Replacements in a minibinder against a DUF4431 protein

A loop leucine, set just before two acidic residues, marks this site on a DUF4431 domain-containing protein from Methyloceanibacter. The binder is a 74-residue minibinder. All structures and binding effects here are model predictions, not experimental findings.

Target: MKHATWLLSLILMLAASSAQAASCLQANAPGEIAEGRLSLGQFEDAAGRPEQAFILTLPAPACLEGSEETDNIGDVATIHVYALDETLSAALRKFVGKEVQVRGTPFGAHTAHHHAPIMMDISEIDEI

Starting binder: MDPVLEQVLREDPELRRVFEFLYARLDEGDREILLRQFRAGVLEVDRRFSSPEERRRGRIEALRRAHRDFPVAG

Backbone model:
């Protein structure tokens, strides 16, 4: 029966068409996506005072590309995520210990307040 | 606070909300740095653009850009 060979060929074409090339996060581009486990880490500021940072631990390493030297980061396992409003800040606190997807604007760490090699100013967070 | 920043924050409630969120969470030294960086950003945006809508969008971006140095956990 020749119909079974057509179905197998169609399935292979659909599977092949879903493949995408890996690429780095794009520095300063809004709407970049990262996924991983969210934690609240304990760190210090430049004066040695305790401060906390939300850390996204990635299941596979990520990279960052950008035009600035500090925005070119090789494969790393963590992203420091933060929010600029009360609603997203509350969501970050609620989702500590969970697997999440974040959307936002990534950039390279460059101050003592930055606690992972890649930073992200988030615009969305969802539990996955 | 600088009269330029006072007027800009008075005119734009969304910008004021984001500014107040960050400002409340910073110590005095970091507040001074934030104000300086934000003011410089506002002056550059207002020089570059004459449209009120372009200025409003640019001022929000200037504040978000200045905030990058001081990400707070909330």
């Amino acid at each position: 029966m020749k119909h079974a060979t057509w179905l197998l060929s169609l399935i292979l074409m659909l599977a092949a068409s879903s493949a995408q090339a890996a690429s780095c996060l794009q520095a300063n581009a809004p709407g970049e996506i990262a996924e991983g486990r969210l934690s609240l880490g304990q760190f210090e500021d430049a004066a040695g005072r305790p401060e906390q940072a939300f850390i996204l631990t990635l299941p596979a390493p990520a990279c960052l590309e950008g035009s600035e030297e500090t925005d070119n980061i090789g494969d790393v396992a963590t992203i420091h995520v933060y929010a600029l409003d009360e609603t997203l800040s509350a969501a970050l606190r609620k989702f500590v210990g969970k697997e999440v997807q974040v959307r936002g604007t990534p950039f390279g760490a460059h101050t003592a307040h930055h606690h992972a090699p890649i930073m992200m100013d988030i615009s969305e967070i969802d539990e996955i | 606070m600088d009269p330029v920043l006072e007027q800009v924050l008075r005119e734009d409630p969304e910008l004021r909300r984001v500014f107040e969120f960050l400002y409340a969470r910073l110590d005095e030294g970091d507040r001074e740095i934030l104000l300086r960086q934000f003011r410089a950003g506002v002056l550059e945006v207002d020089r570059r653009f004459s449209s009120p809508e372009e200025r409003r969008r640019g001022r929000i971006e200037a504040l978000r850009r200045a905030h990058r140095d001081f990400p707070v956990a909330g």

Initially, binder F21, R64 and H67 surround that leucine, target L84. Each step is compared with the template, the best design so far.

1. Q: Does D30->S + H67->A + V72->F improve affinity?
A: Yes, predicted affinity improves greatly, and this becomes the template. In binder helix 4, A67 still rests against target L84, perhaps with less crowding than histidine. Position 30, in helix 3, stops grazing target H113, while F72, in the tail loop, only brushes target Y82. The contacts do not explain so large a gain, and no single replacement can be credited.

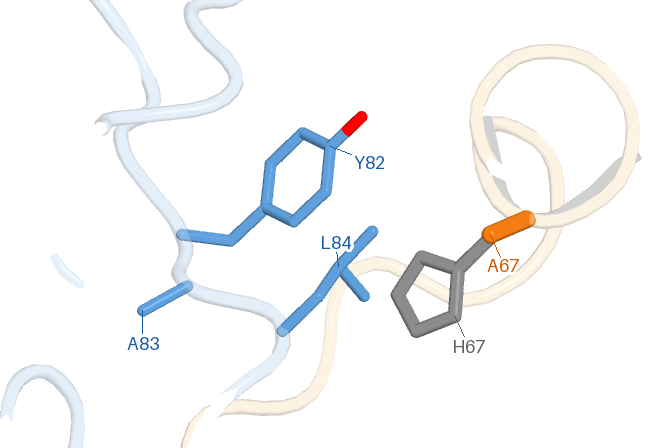
H67->A near target Y82, A83 and L84, with the old side chain gray, the new one orange and target residues blue. The close-ups each come from a single predicted structure, whose polar contacts are dashed; some don't hold up in repeat predictions, and the text doesn't count them.

2. Q: Could V18->N + F72->I weaken the interaction?
A: Unlikely; it should stay similar, and the template stands. In binder helix 2, N18 meets target L84 as valine did, and I72 remains peripheral. Binder R25 and R64 lose their salt bridges while D27 and R65 form others, possibly compensating.

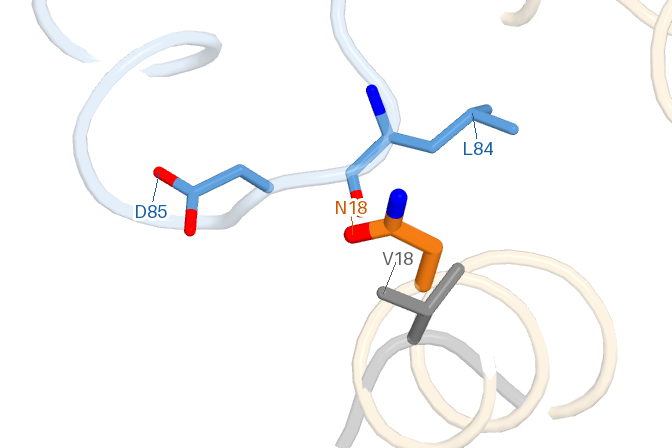
V18->N near target L84 and D85.

3. Q: Can I order R25->K + R65->Y without worrying about losing binding?
A: No, predicted binding drops, so neither is kept. In helix 2, K25 retains the charge but loses arginine's salt bridge to target E86. In helix 4, Y65 gives up contact with target N28. Binder P71 also leaves target H80, Y82 and H114, so the cost may lie in the tail.

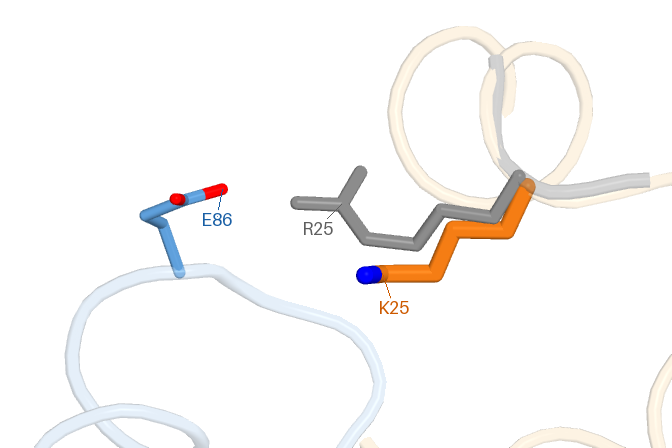
R25->K near target E86.

4. Q: What would you expect V18->F + F21->I + R64->N to do to binding?
A: Probably weaken it greatly; the template stays. F18 still touches target L84, but its helix 2 neighbor I21 loses the ring's contacts with target L84, D85 and E86. N64, short and neutral, loses both target L84 and the salt bridge to target D121. Stripping two sides of the leucine at once plausibly explains the drop.

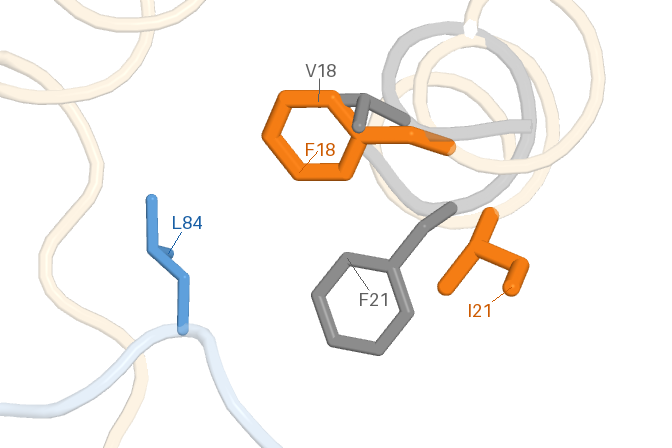
F21->I + V18->F near target L84, with the old binder laid onto the new pose.

5. Q: How does R68->S + D69->P + F72->L change binding?
A: It sharply erodes predicted binding and is discarded. No reliable placement of the binder emerges. In the template, R68 of helix 4 hydrogen-bonds to target N28, lies against target F107 and bonds through its backbone to target H114. Serine lacks that reach, and proline could distort the start of the tail, but the effects cannot be separated.

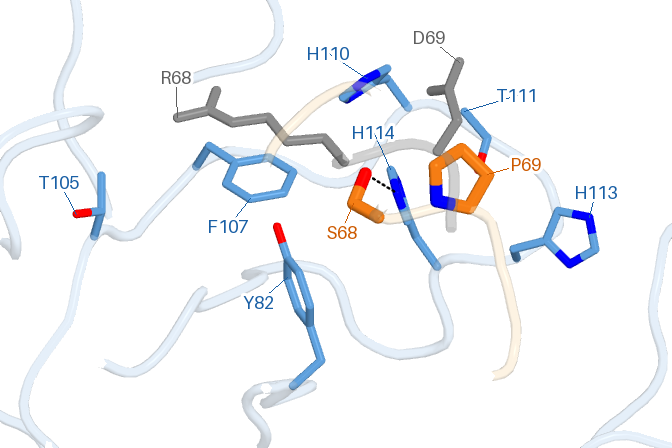
R68->S + D69->P near target F107, H110, T111, H113 and H114.

6. Q: Could you tell me whether A67->K + A73->D improves affinity?
A: No, predicted affinity drops steeply, and the template stays. K67 adds target Y82 and the A83 backbone to its L84 contact. In the tail, D73 trades alanine's contact with target Q52 for hydrogen bonds to target A83, S89 and R93. Yet binder F21 and L22 leave target L84. Burying charges while disturbing that packing may cost more than the new bonds return.

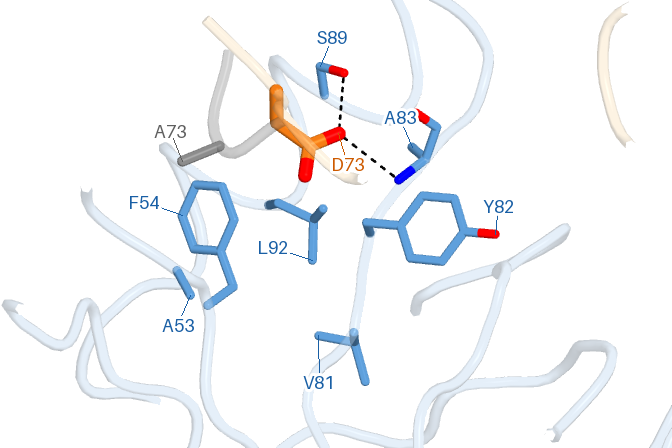
A73->D near target F54, Y82, A83 and S89.

7. Q: Could F21->W + A73->M weaken the interaction?
A: Yes, it likely weakens it, so neither is kept. W21 touches the same target residues as phenylalanine. M73 extends from target Q52 and F54 to L40 and A53, while binder P71 loses target H80 and Y82. The longer side chain may pull the tail out of position.

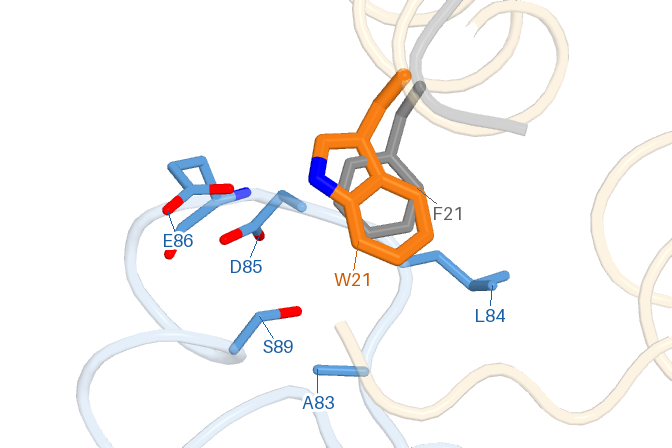
F21->W near target L84, D85 and E86.

8. Q: Can I order F21->R + R25->Q + R65->Y without losing binding?
A: Yes, binding should hold steady, though the template is unchanged. R21 keeps contact with target E86 and hydrogen-bonds to target S89 and the L84 backbone, despite approaching the like-charged target R93. These bonds may substitute for the ring's packing. Q25 loses target E86 and Y65 loses target N28, so neither original contact appears indispensable.

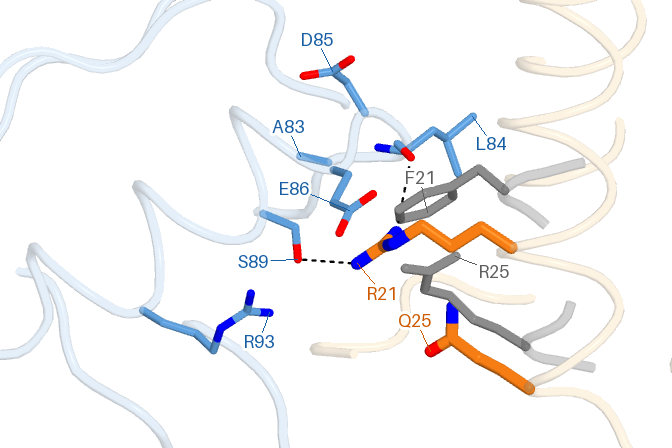
F21->R + R25->Q near target L84, E86, S89 and R93.

9. Q: What would you expect from R64->K + R65->Q?
A: Probably much weaker binding; the template stays. K64 still touches target L84 but loses the salt bridge to target D121, and Q65 loses target N28. Binder P71 also slips off target H80 and Y82. Since step 8 tolerates losing R65, position 64 is the likelier cause: lysine lacks arginine's reach and forked hydrogen-bonding tip.

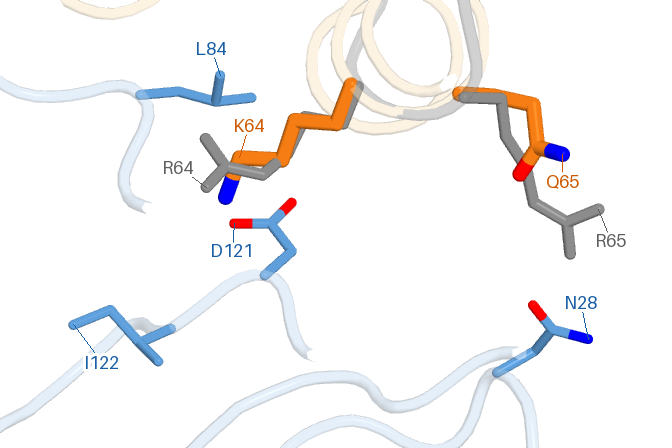
R64->K + R65->Q near target N28, L84 and D121.

10. Q: How does F21->W + R68->E + A73->E change binding?
A: It severely erodes predicted binding and is dropped. The model finds no trustworthy arrangement, so new contacts cannot be read. Glutamate reverses the charge that lay by target N28 and F107, and puts another charge where alanine met target Q52 and F54. Either could hurt, as could the bulkier ring at 21.

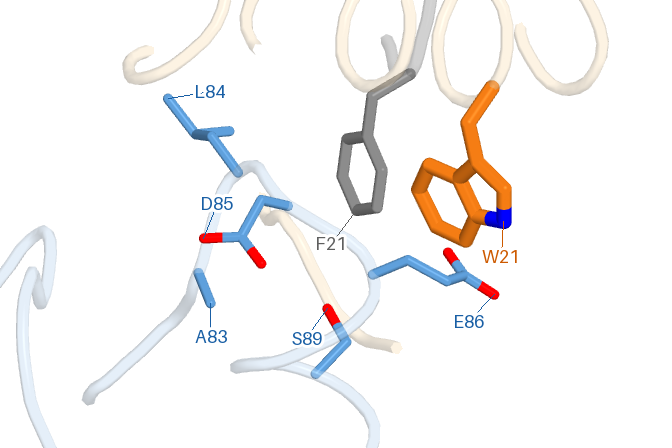
F21->W near target L84, D85 and E86, with the variant laid onto the earlier design's pose.

11. Q: Does D46->L + R65->Q + F72->V improve affinity?
A: No, predicted affinity is steady, and the template remains. Position 46, in binder helix 3, has no lasting target contact either way. V72 skims target Y82 and A83, and Q65 again loses target N28. Tolerance of Q65 here strengthens the case against K64 in step 9.

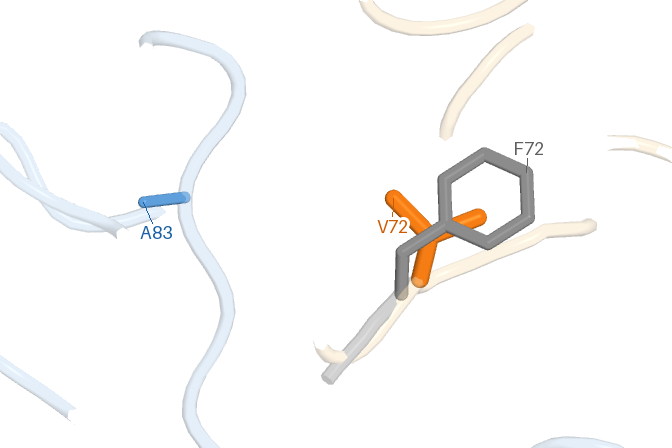
F72->V near target A83.

12. Q: Could R65->Q + R68->D + A73->T weaken the interaction?
A: Yes, it likely weakens it greatly; none is kept. The binder shifts position. D68 keeps target F107 and gains hydrogen bonds to target H110 and T111, but both it and Q65 lose target N28. T73 bonds to the target Q52 backbone and leaves F54. Binder A67 loses target L84, and P71 loses target H80 and Y82, which the new polar contacts apparently cannot offset.

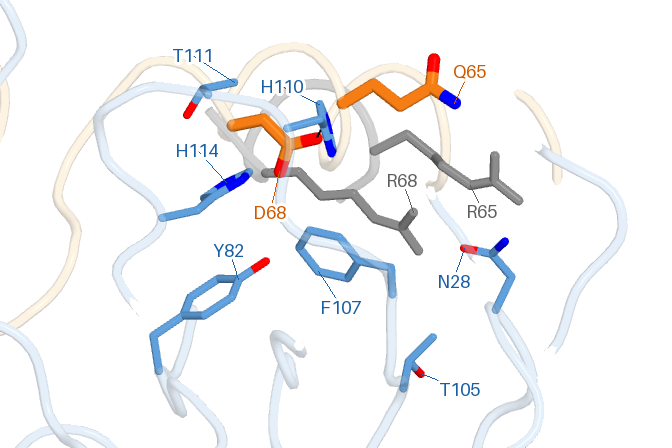
R68->D + R65->Q near target N28, F107, H110, T111 and H114.

13. Q: Can I safely order F21->D + G74->Y?
A: No, binding likely drops, and the template stays. D21 gives up target L84 and D85 and only grazes E86; a short acid seems poorly suited to this greasy and acidic patch. At the tail's end, Y74 turns a glancing contact with target R93 into a backbone hydrogen bond, evidently not enough.

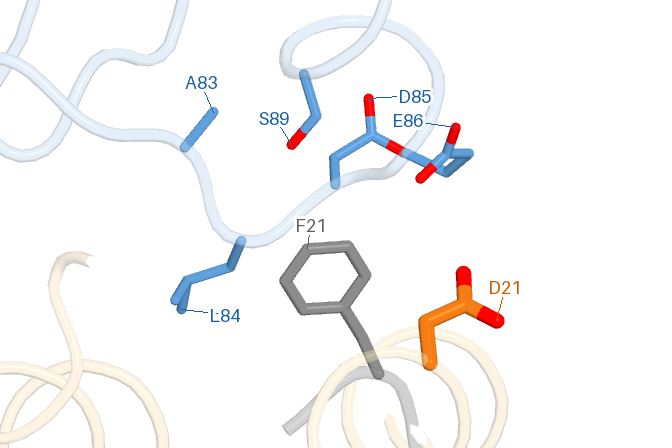
F21->D near target L84, D85 and E86.

14. Q: What would you expect L22->V + A73->I to do to binding, if anything?
A: Probably strengthen it, and this becomes the template. In helix 2, V22 withdraws almost entirely from target L84, while I73 leaves target Q52 and F54 to press against that leucine. Binder F72 settles on target H113, and G74 makes a backbone-to-backbone hydrogen bond with target A83. Valine may make room for a better-seated tail, though neither replacement is tested alone.

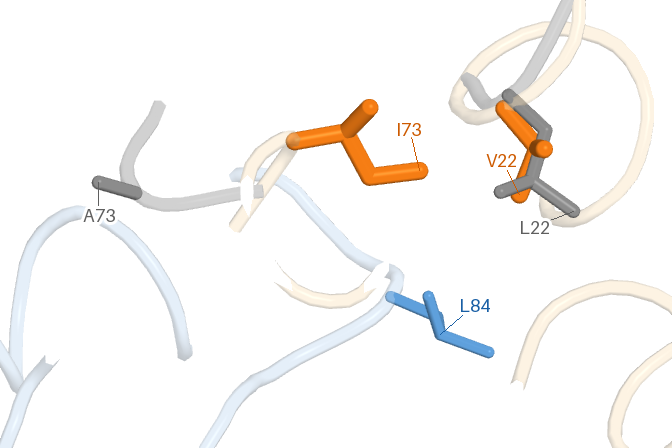
A73->I + L22->V near target L84, with the old binder laid onto the new pose.

15. Q: How does R64->K + R65->I change binding?
A: It erodes predicted binding, so neither is kept. K64 again holds target L84 but misses D121, and I65 loses target N28. The tail's new contacts with target L84 and A83 also vanish, suggesting that arginine at 64 helps position the binder.

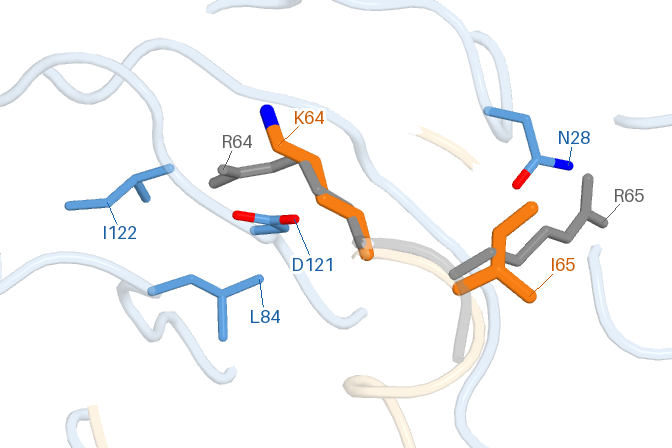
R64->K + R65->I near target N28, L84 and D121.

16. Q: Would you tell me whether R68->S + F72->Y improves affinity?
A: No, predicted affinity drops, and the template stands. S68 keeps target F107 and the backbone bond to target H114 but loses the hydrogen bond to target N28. Y72 keeps target H113 but leaves E51. Either loss could matter, although every variant lacking R68 fares worse.

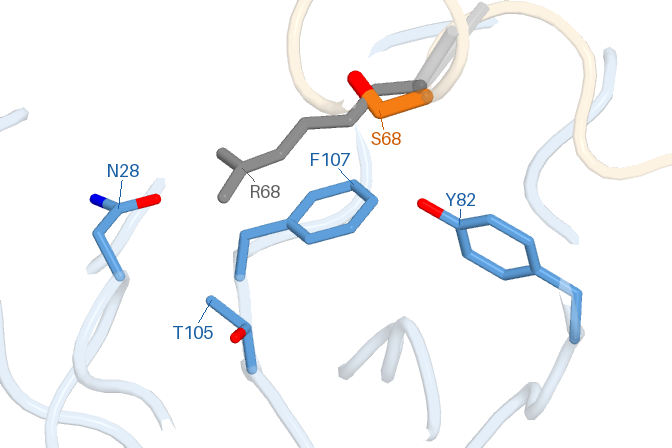
R68->S near target N28 and F107.

The best design comes from step 14 and carries L22->V + D30->S + H67->A + V72->F + A73->I. Its modelled interface is confident, and its predicted binding is far better than the start's.

Final binder: MDPVLEQVLREDPELRRVFEFVYARLDEGSREILLRQFRAGVLEVDRRFSSPEERRRGRIEALRRAARDFPFIG

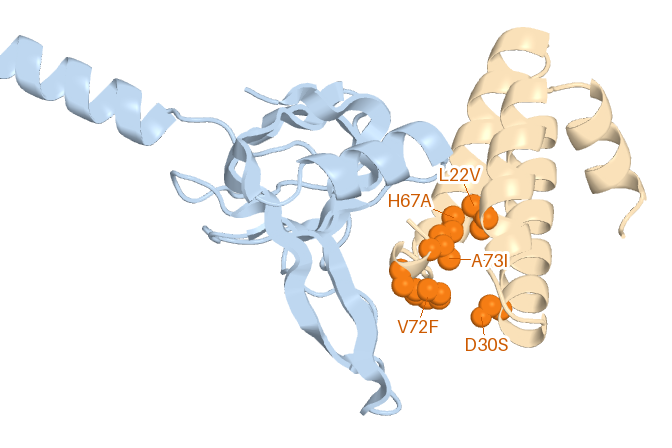
The final complex, with the target pale blue, the binder pale orange and side chains that differ from the start as orange spheres.

The predictions favor enclosing target L84 with binder F21, a small A67, hydrophobic I73 and the stem of R64. They favor arginine at 64, reaching target D121, and at 68, spanning target N28 and F107. Binder P71, never replaced, sits against target H80, Y82, H113, H114 and M119; variants that dislodge it fare worse. Binder positions 25, 65 and 72 appear more forgiving, and arginine can serve at 21 in one combination.

The predictions discourage lysine or asparagine at binder position 64, serine or acids at 68, lysine at 67, isoleucine, tryptophan or aspartate at 21, and acids, threonine or methionine at 73, although all were tried alongside other replacements. Extra hydrogen bonds seem a poor trade for packing around target L84 and a well-seated tail.